Minibinder design against elongation factor Tu

The target is elongation factor Tu from a Gammaproteobacteria bacterium, possibly a single domain of it.

Target sequence: MSETEIRSLLQEFASATRTGDFFLDHGTDDFVFIRPSGNPLDAEGFSAMFQSGDLTVHDSELIALERLNFHANIAIAVFTMRGNFTYRGQHNSDTYVATAVLRNIEGEWRFALFQRSAGSTDLSIWKTLAD

Starting binder sequence: MTLEEIRALADTPTAREARRRSPLVERELRRVLASGGDPELVRRFLRLLRIVARRNLDSPDARAFLRALR

Predicted starting complex, target first:
Amino acid sequence: MSETEIRSLLQEFASATRTGDFFLDHGTDDFVFIRPSGNPLDAEGFSAMFQSGDLTVHDSELIALERLNFHANIAIAVFTMRGNFTYRGQHNSDTYVATAVLRNIEGEWRFALFQRSAGSTDLSIWKTLAD
Amino acid sequence: MTLEEIRALADTPTAREARRRSPLVERELRRVLASGGDPELVRRFLRLLRIVARRNLDSPDARAFLRALR
């Protein structure tokens, strides 16, 4: 039930590729997106990357929900994404792990934090951790 | 919230600053007005205002604004 809702939100994030408005719709007022560079964005800043043309997402997919833990009204998810995107004129295709913290507010799960690690074109990254 | 209330909110000092600093805030206000106050667009606009206003938490006006919009 709650796991299904979190998974659905992650799948919706993967599909929400045009305007970058996902966190305006599904984030908390204090939402932070931490980029691989360490430079943070709020939900307005994330959307502005799409509006400016700095970021274009051509394809994005939730590969796996690796961990999901619930603590009262907080969920902590670790998940693997695959992305095909152009950032400031550079085309990238990589697989990355991210962490999200979500809060349940009045029956609705909202993202409070999304932190993306640097990605890799090598899909075996998880194999080395699992072995 | 009525269109009249939305217009009044948008003219407050904190909202005017948010509109000046963010084209997205201005765009969303225009969408609310054009839609005649569609509830989903209003909710989205108010959230965007809260997000941008949080950039100025040192300002007593911004803090008061955020308290009023809770």

All structures and binding effects described here are computed predictions, not laboratory measurements.

Candidate 1 changes binder Leu24 to Val and Glu26 to Gln, both in helix 3. Following these edits, the binder is predicted to bind more strongly than the starting design, which has no reliable placement on the target. Val24 packs against target Glu44, Ser47 and Ala48, while Gln26 makes no lasting contact. The compact valine may suit that helical surface, and losing a negative charge may help near an acidic target, but the effects cannot be separated. This candidate becomes the reference.

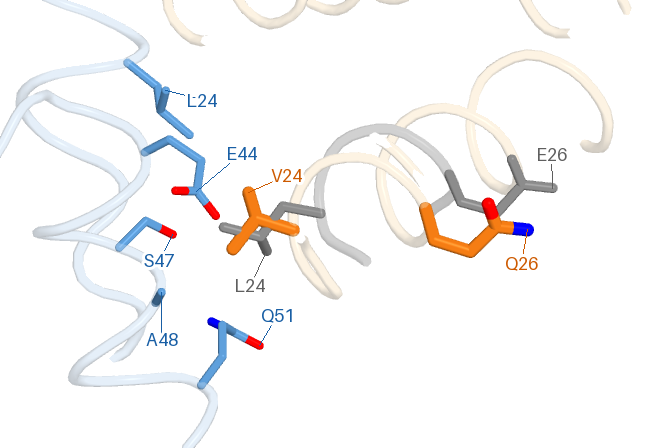
Binder Leu24 to Val and Glu26 to Gln near target Glu44, Ser47 and Ala48, with old side chains gray, new ones orange and target residues blue. Only one of the repeated predictions is pictured each time, with dashes for its possible hydrogen bonds; only those that persist from model to model count as bonds in the text.

Candidate 2 changes binder Arg27 to Glu and Leu29 to Tyr in helix 3, and Arg47 to Met in helix 4. With these edits, predicted binding comes out much stronger than for the reference. Arg47 donates a hydrogen bond to the backbone of target Leu24 but sits near the like-charged target Arg110. Met47 instead packs on target Leu24 and Asp29, plausibly relieving that repulsion. Glu27 only grazes target Gln51, giving up the arginine's hydrogen bond to it and salt bridge to target Asp21. Position 29 has no steady contact either way.

Elsewhere, binder Arg43 picks up the target's Leu24 backbone and Asp25, and binder Val24 reaches target Gln51. Binder Glu28 moves clear of target Asp21, while binder Ile51 and Val52 lose their packing on target Asp29 and Glu44. All three edits carry forward, with the credit unassigned.

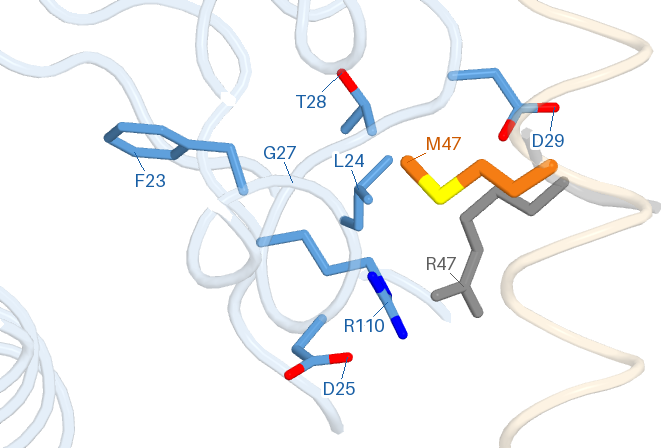
Binder Arg47 to Met, with target Leu24, Asp29 and Arg110.

Candidate 3 changes binder Val32 to Ala in helix 3. Predicted affinity goes sharply down, and the binder has no dependable pose. Val32 makes no steady contact with the target, so the contacts do not explain this. Its bulk may support the binder's own fold. The reference stays.

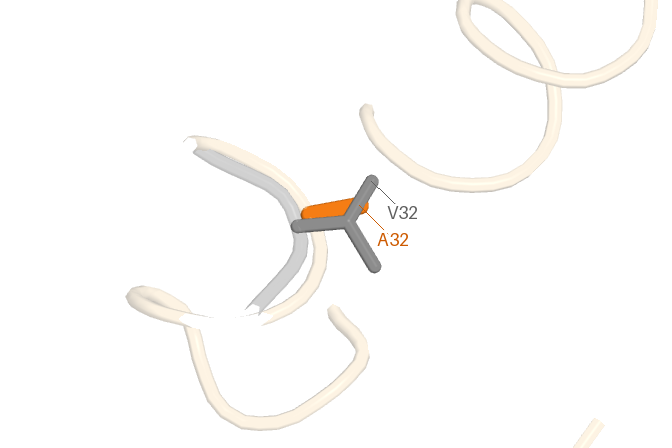
Binder Val32 to Ala, laid onto the reference pose, with no target residue close enough to draw.

Candidate 4 changes binder Glu27 to Asp, Arg44 to Glu and Arg50 to His. Following these edits, the binder is expected to bind far more weakly, and its placement becomes uncertain. In the reference, helix 4 uses Arg44 to form salt bridges with target Asp21 and Asp25, and Arg50 to form one with target Asp29. Glutamate would repel those carboxylates, and histidine is shorter and mostly neutral. These changes seem likelier causes than the edit at the marginal position 27. None is kept.

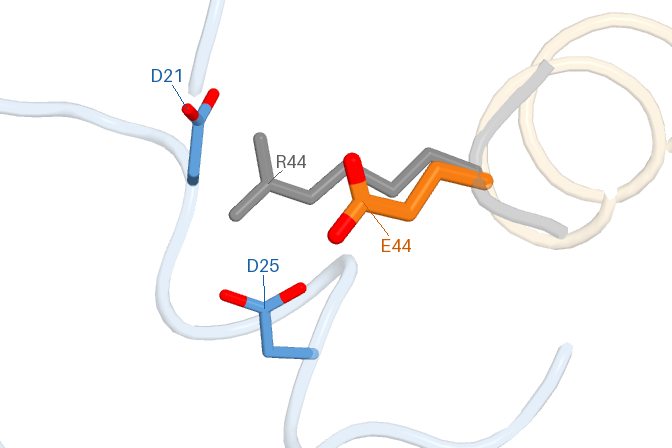
Binder Arg44 to Glu, laid onto the reference pose, with target Asp21 and Asp25.

Candidate 5 changes binder Arg43 to Gln, Ile51 to Met and Arg55 to Met, all in helix 4. With these edits, computed binding is much weaker than for the reference, with no settled pose. Arg43 engages the target's Asp25 and Leu24 backbone, Ile51 packs on target Asp42, and Arg55 bridges target Asp42 and Glu44. Losing the two positive charges probably outweighs any relief of repulsion between Arg43 and target Arg110. The edits are dropped.

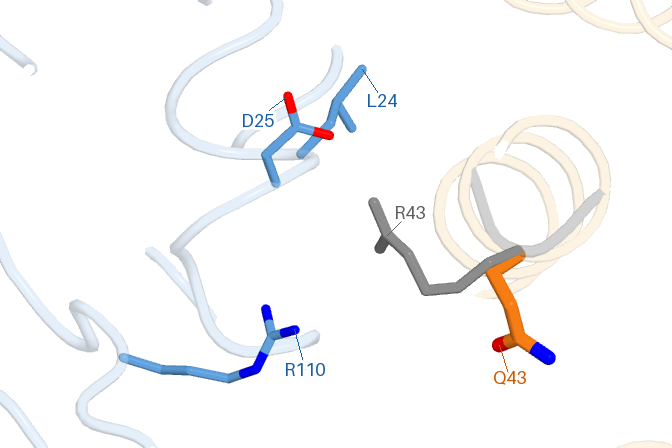
Binder Arg43 to Gln, laid onto the reference pose, with target Leu24, Asp25 and Arg110.

Candidate 6 changes binder Glu40 to Lys in helix 4. Predicted affinity goes up. Glu40 has no steady partner, whereas Lys40 forms a salt bridge with target Asp25, and binder Arg31 gains one with target Asp21. The gain belongs to this single edit, most likely because it turns a negative charge into a positive one beside an acidic patch. This is the new reference.

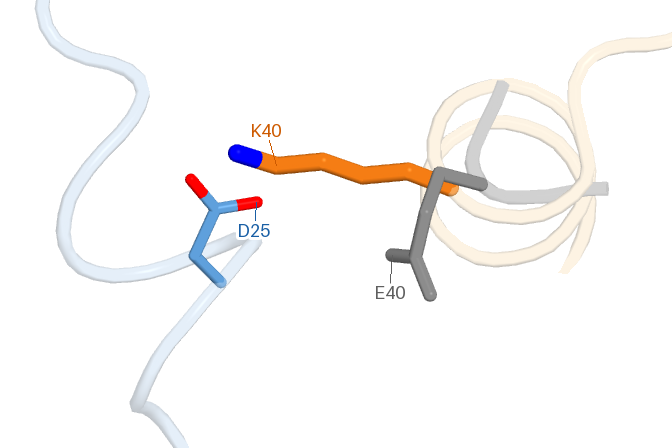
Binder Glu40 to Lys, with target Asp25.

Candidate 7 changes binder Ser22 to Thr, Glu27 to Pro and Leu48 to Met. Following these edits, the binder is predicted to bind much more weakly, and no pose can be trusted. Ser22, in a loop, hydrogen bonds to target Glu44, and Leu48 in helix 4 packs on target Leu24 and Glu44. Both replacements alter the shape of these contacts. Glu27 hardly meets the target, but proline lacks a backbone NH and could distort helix 3. Any of the three could be responsible, and the reference stands.

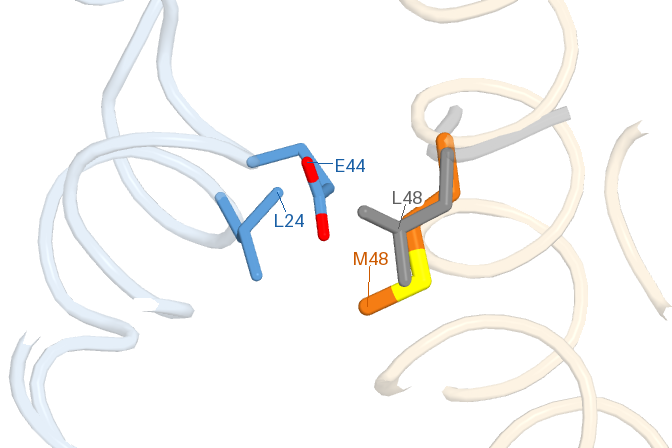
Binder Leu48 to Met, with target Leu24 and Glu44.

Candidate 8 changes binder Arg44 to Ser, Met47 to Leu and Leu48 to Glu. With these edits, modelled binding falls far below the reference, and the binder finds no clear position. Serine cannot reproduce the salt bridges from Arg44 to target Asp21 and Asp25. Leucine may fit target Leu24 and Asp29 less well than the flexible Met47, and Glu48 would put a carboxylate against target Leu24 and Glu44. The set is discarded without showing which edit matters most.

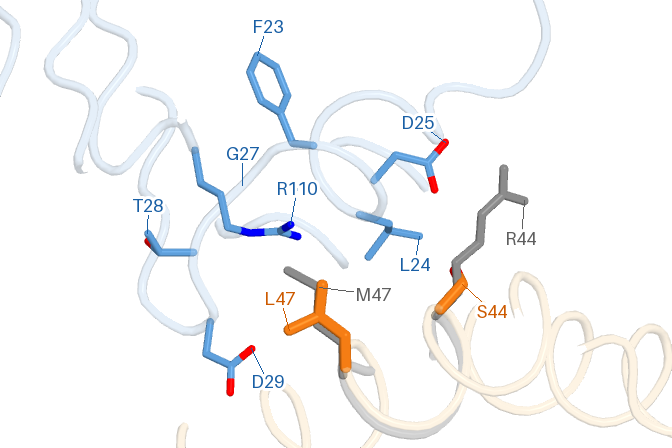
Binder Met47 to Leu and Arg44 to Ser, laid onto the reference pose, with target Leu24, Asp25 and Asp29.

Candidate 9 changes binder Arg43 to Gln, Arg50 to Gln and Arg54 to Trp. Predicted affinity drops steeply, and the pose is unresolved. In the reference, Arg43 pairs with target Asp25, while Arg50 and Arg54, a helical turn apart, both pair with target Asp29. Neutral replacements cannot form these salt bridges, which suggests that helix 4 depends on its positive charge. The reference is unchanged.

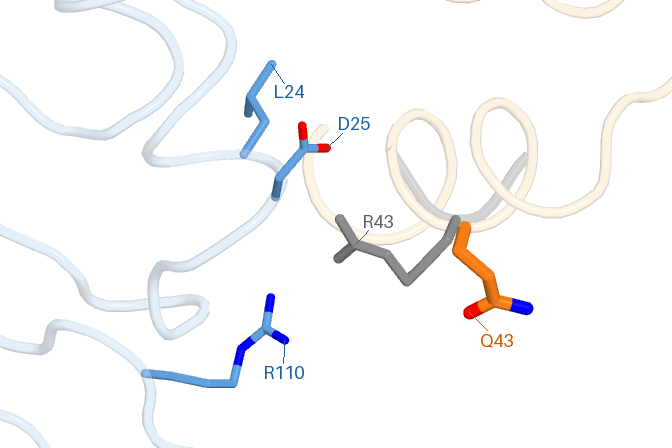
Binder Arg43 to Gln, laid onto the reference pose, with target Leu24, Asp25 and Arg110.

Candidate 10 changes binder Ser22 to Gln, Leu48 to Lys and Arg55 to Glu. Following these edits, the binder is expected to bind far more weakly and cannot be placed reliably. All three original residues contact target Glu44: Ser22 by a hydrogen bond, Leu48 by packing and Arg55 by a salt bridge. Glu55 would likely repel both that residue and target Asp42, and Lys48 would bring a charge against the nonpolar target Leu24. Nothing carries forward.

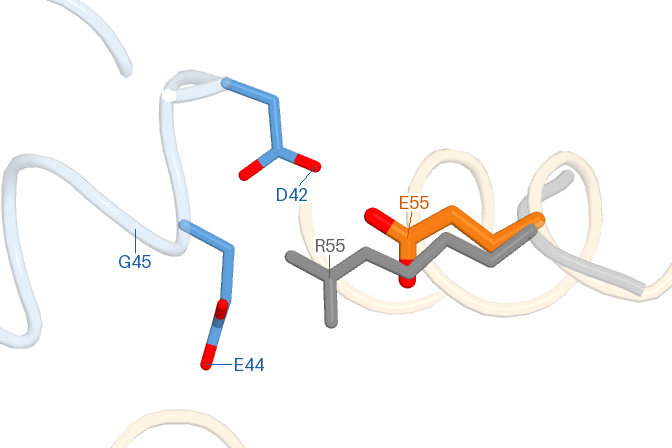
Binder Arg55 to Glu, laid onto the reference pose, with target Asp42, Glu44 and Gly45.

Candidate 11 changes binder Val32 to Ala, this time with Lys40 present. With this edit, predicted binding is again much weaker than for the reference. A pose survives, and neither residue at position 32 has a steady target contact. Binder Arg31 loses its salt bridge to target Asp21 and binder Arg43 its hydrogen bond to the target Leu24 backbone, while binder Met47 and Arg55 gain packing on target Gly27 and Glu44. The effect appears indirect, perhaps through the positioning of helix 3. Val32 stays.

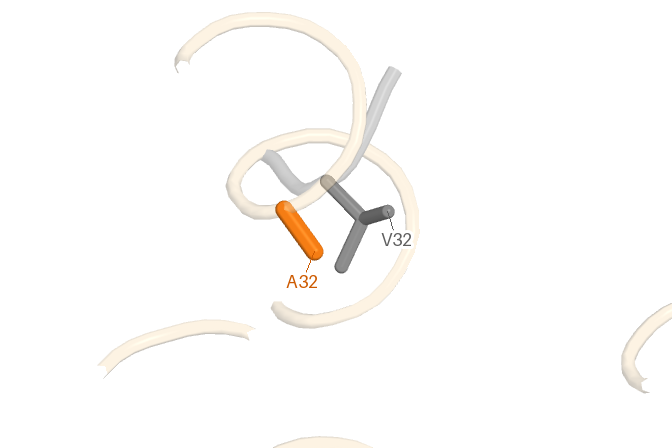
Binder Val32 to Ala, with no target residue close enough to draw.

Candidate 12 changes binder Thr14 to Ile in helix 2, Val25 to Ala in helix 3 and Arg55 to Lys. Predicted affinity rises. Lys55 keeps the salt bridges to target Asp42 and Glu44 and adds packing on Asp42. Positions 14 and 25 have no steady target contact before or after. Binder Arg43 gains a salt bridge to target Glu108 and loses its hydrogen bond to the target Leu24 backbone, and binder Glu28 returns near the like-charged target Asp21. Lysine may fit better, though the other edits could contribute through the fold. All three enter the reference.

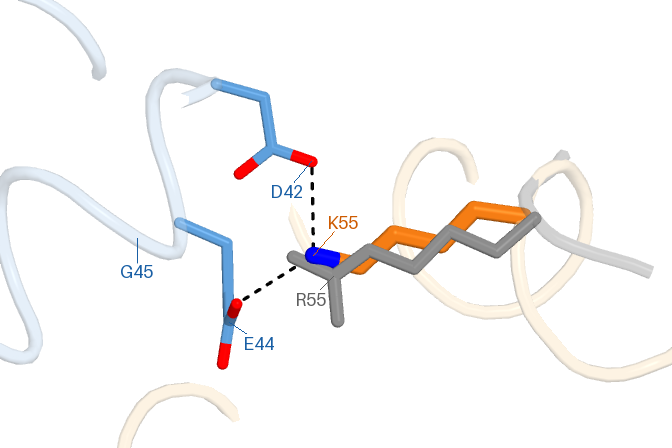
Binder Arg55 to Lys, with target Asp42, Glu44 and Gly45.

Candidate 13 changes binder Arg43 to Glu and Leu48 to Phe. Following these edits, the binder is predicted to bind far more weakly, with no convincing pose. Glu43 might suit target Arg110, but it would replace the salt bridge to target Glu108 with repulsion. Phenylalanine may be too bulky where Leu48 meets target Leu24 and Glu44. Neither edit is retained.

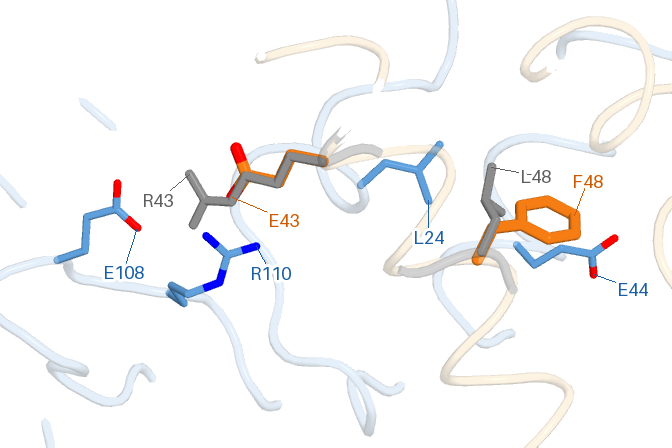
Binder Leu48 to Phe and Arg43 to Glu, laid onto the reference pose, with target Leu24, Glu44, Glu108 and Arg110.

Candidate 14 changes binder Met47 to Arg, Leu48 to Ala and Lys55 to Arg. With these edits, computed binding comes out much weaker than for the reference, and the placement is lost. Met47 and Leu48 both pack on target Leu24, and a charged residue and a short one probably cover it poorly. Arg55 pairs with target Asp42 and Glu44 in earlier references, so it is the least likely cause. The reference holds.

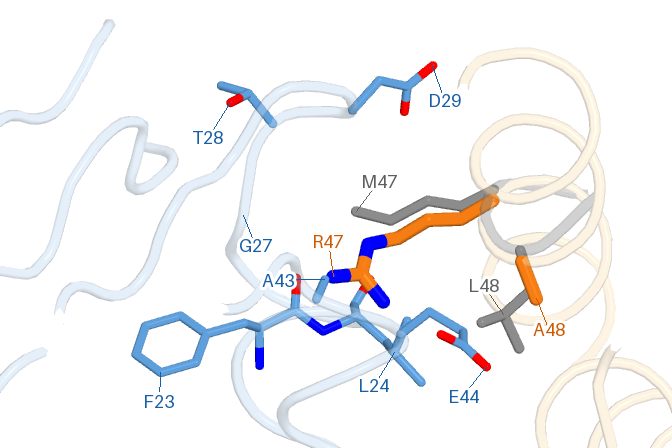
Binder Met47 to Arg and Leu48 to Ala, laid onto the reference pose, with target Leu24, Asp29 and Glu44.

Candidate 15 changes binder Val24 to Ala and Arg50 to Trp. Predicted affinity falls heavily, leaving no well-defined pose. Val24 packs on target Glu44, Ser47 and Ala48, and its backbone hydrogen bonds to target Gln51. Alanine could keep that bond but would offer less packing surface, and tryptophan cannot replace the salt bridge from Arg50 to target Asp29. Either loss could matter, and both edits are dropped.

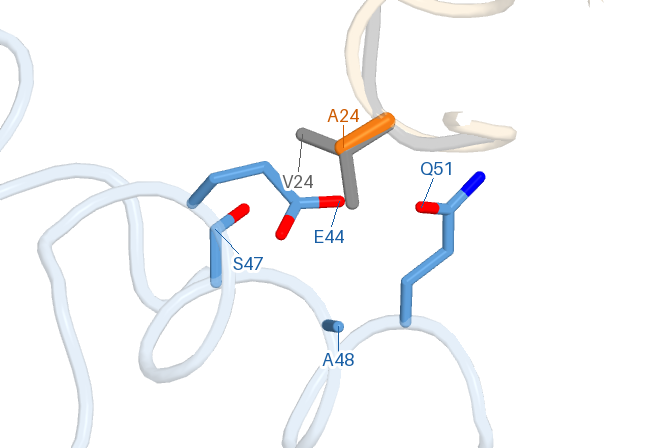
Binder Val24 to Ala, laid onto the reference pose, with target Glu44, Ser47, Ala48 and Gln51.

Candidate 16 changes binder Lys55 to Leu. Following this edit, the binder is predicted to bind much more weakly and has no secure placement. Leucine cannot form the salt bridges that Lys55 makes with target Asp42 and Glu44. This single edit points to a need for positive charge here, consistent with the candidates carrying Met55 or Glu55. Lys55 stays.

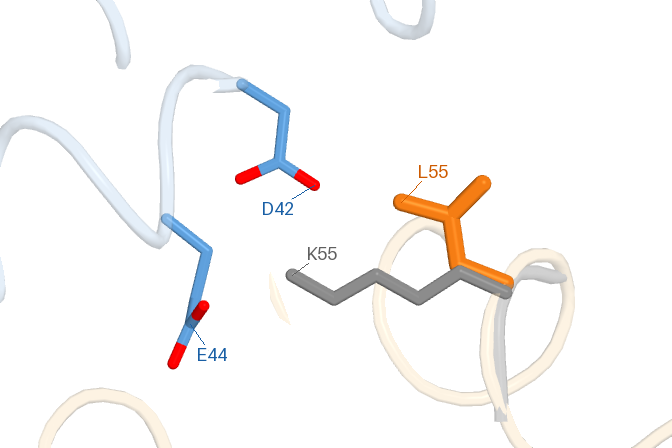
Binder Lys55 to Leu, laid onto the reference pose, with target Asp42 and Glu44.

The best design is candidate 12, which has a confidently modelled interface and is predicted to bind far more strongly than the start. It carries Thr14 to Ile, Leu24 to Val, Val25 to Ala, Glu26 to Gln, Arg27 to Glu, Leu29 to Tyr, Glu40 to Lys, Arg47 to Met and Arg55 to Lys.

Final binder sequence: MTLEEIRALADTPIAREARRRSPVAQEEYRRVLASGGDPKLVRRFLMLLRIVARKNLDSPDARAFLRALR

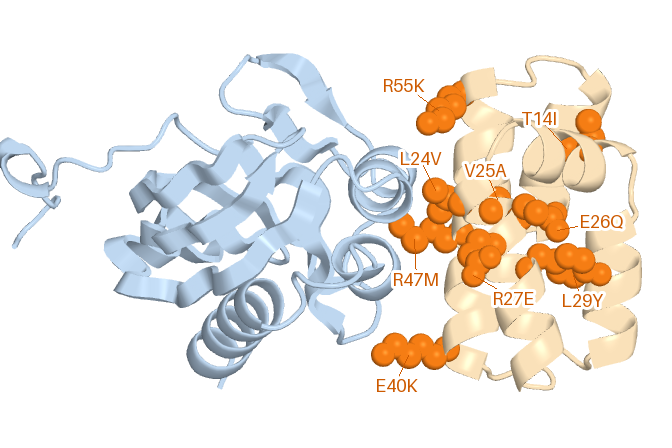
The final complex, with the target pale blue, the binder pale orange and side chains that differ from the start as orange spheres.

Against this acidic site, the predictions favor a positively charged binder face, mostly on helix 4. Binder Arg31, Lys40 and Arg44 cover target Asp21 and Asp25. Binder Arg43 meets target Glu108, Arg50 meets target Asp29, and Lys55 meets target Asp42 and Glu44. Single edits give the clearest support for the charges at positions 40 and 55.

Between the charges, the predictions favor medium-sized nonpolar side chains: binder Met47 and Leu48 over target Leu24, and binder Val24 against target Glu44, Ser47 and Ala48. Binder Ser22 adds a small hydrogen bond donor for target Glu44. These preferences rest on combined edits and are less certain. The changes to avoid appear to be neutralizing or reversing the interface's positive charges, putting charge or a very different size at binder positions 47 and 48, and shrinking binder Val32, which matters even without a steady target contact.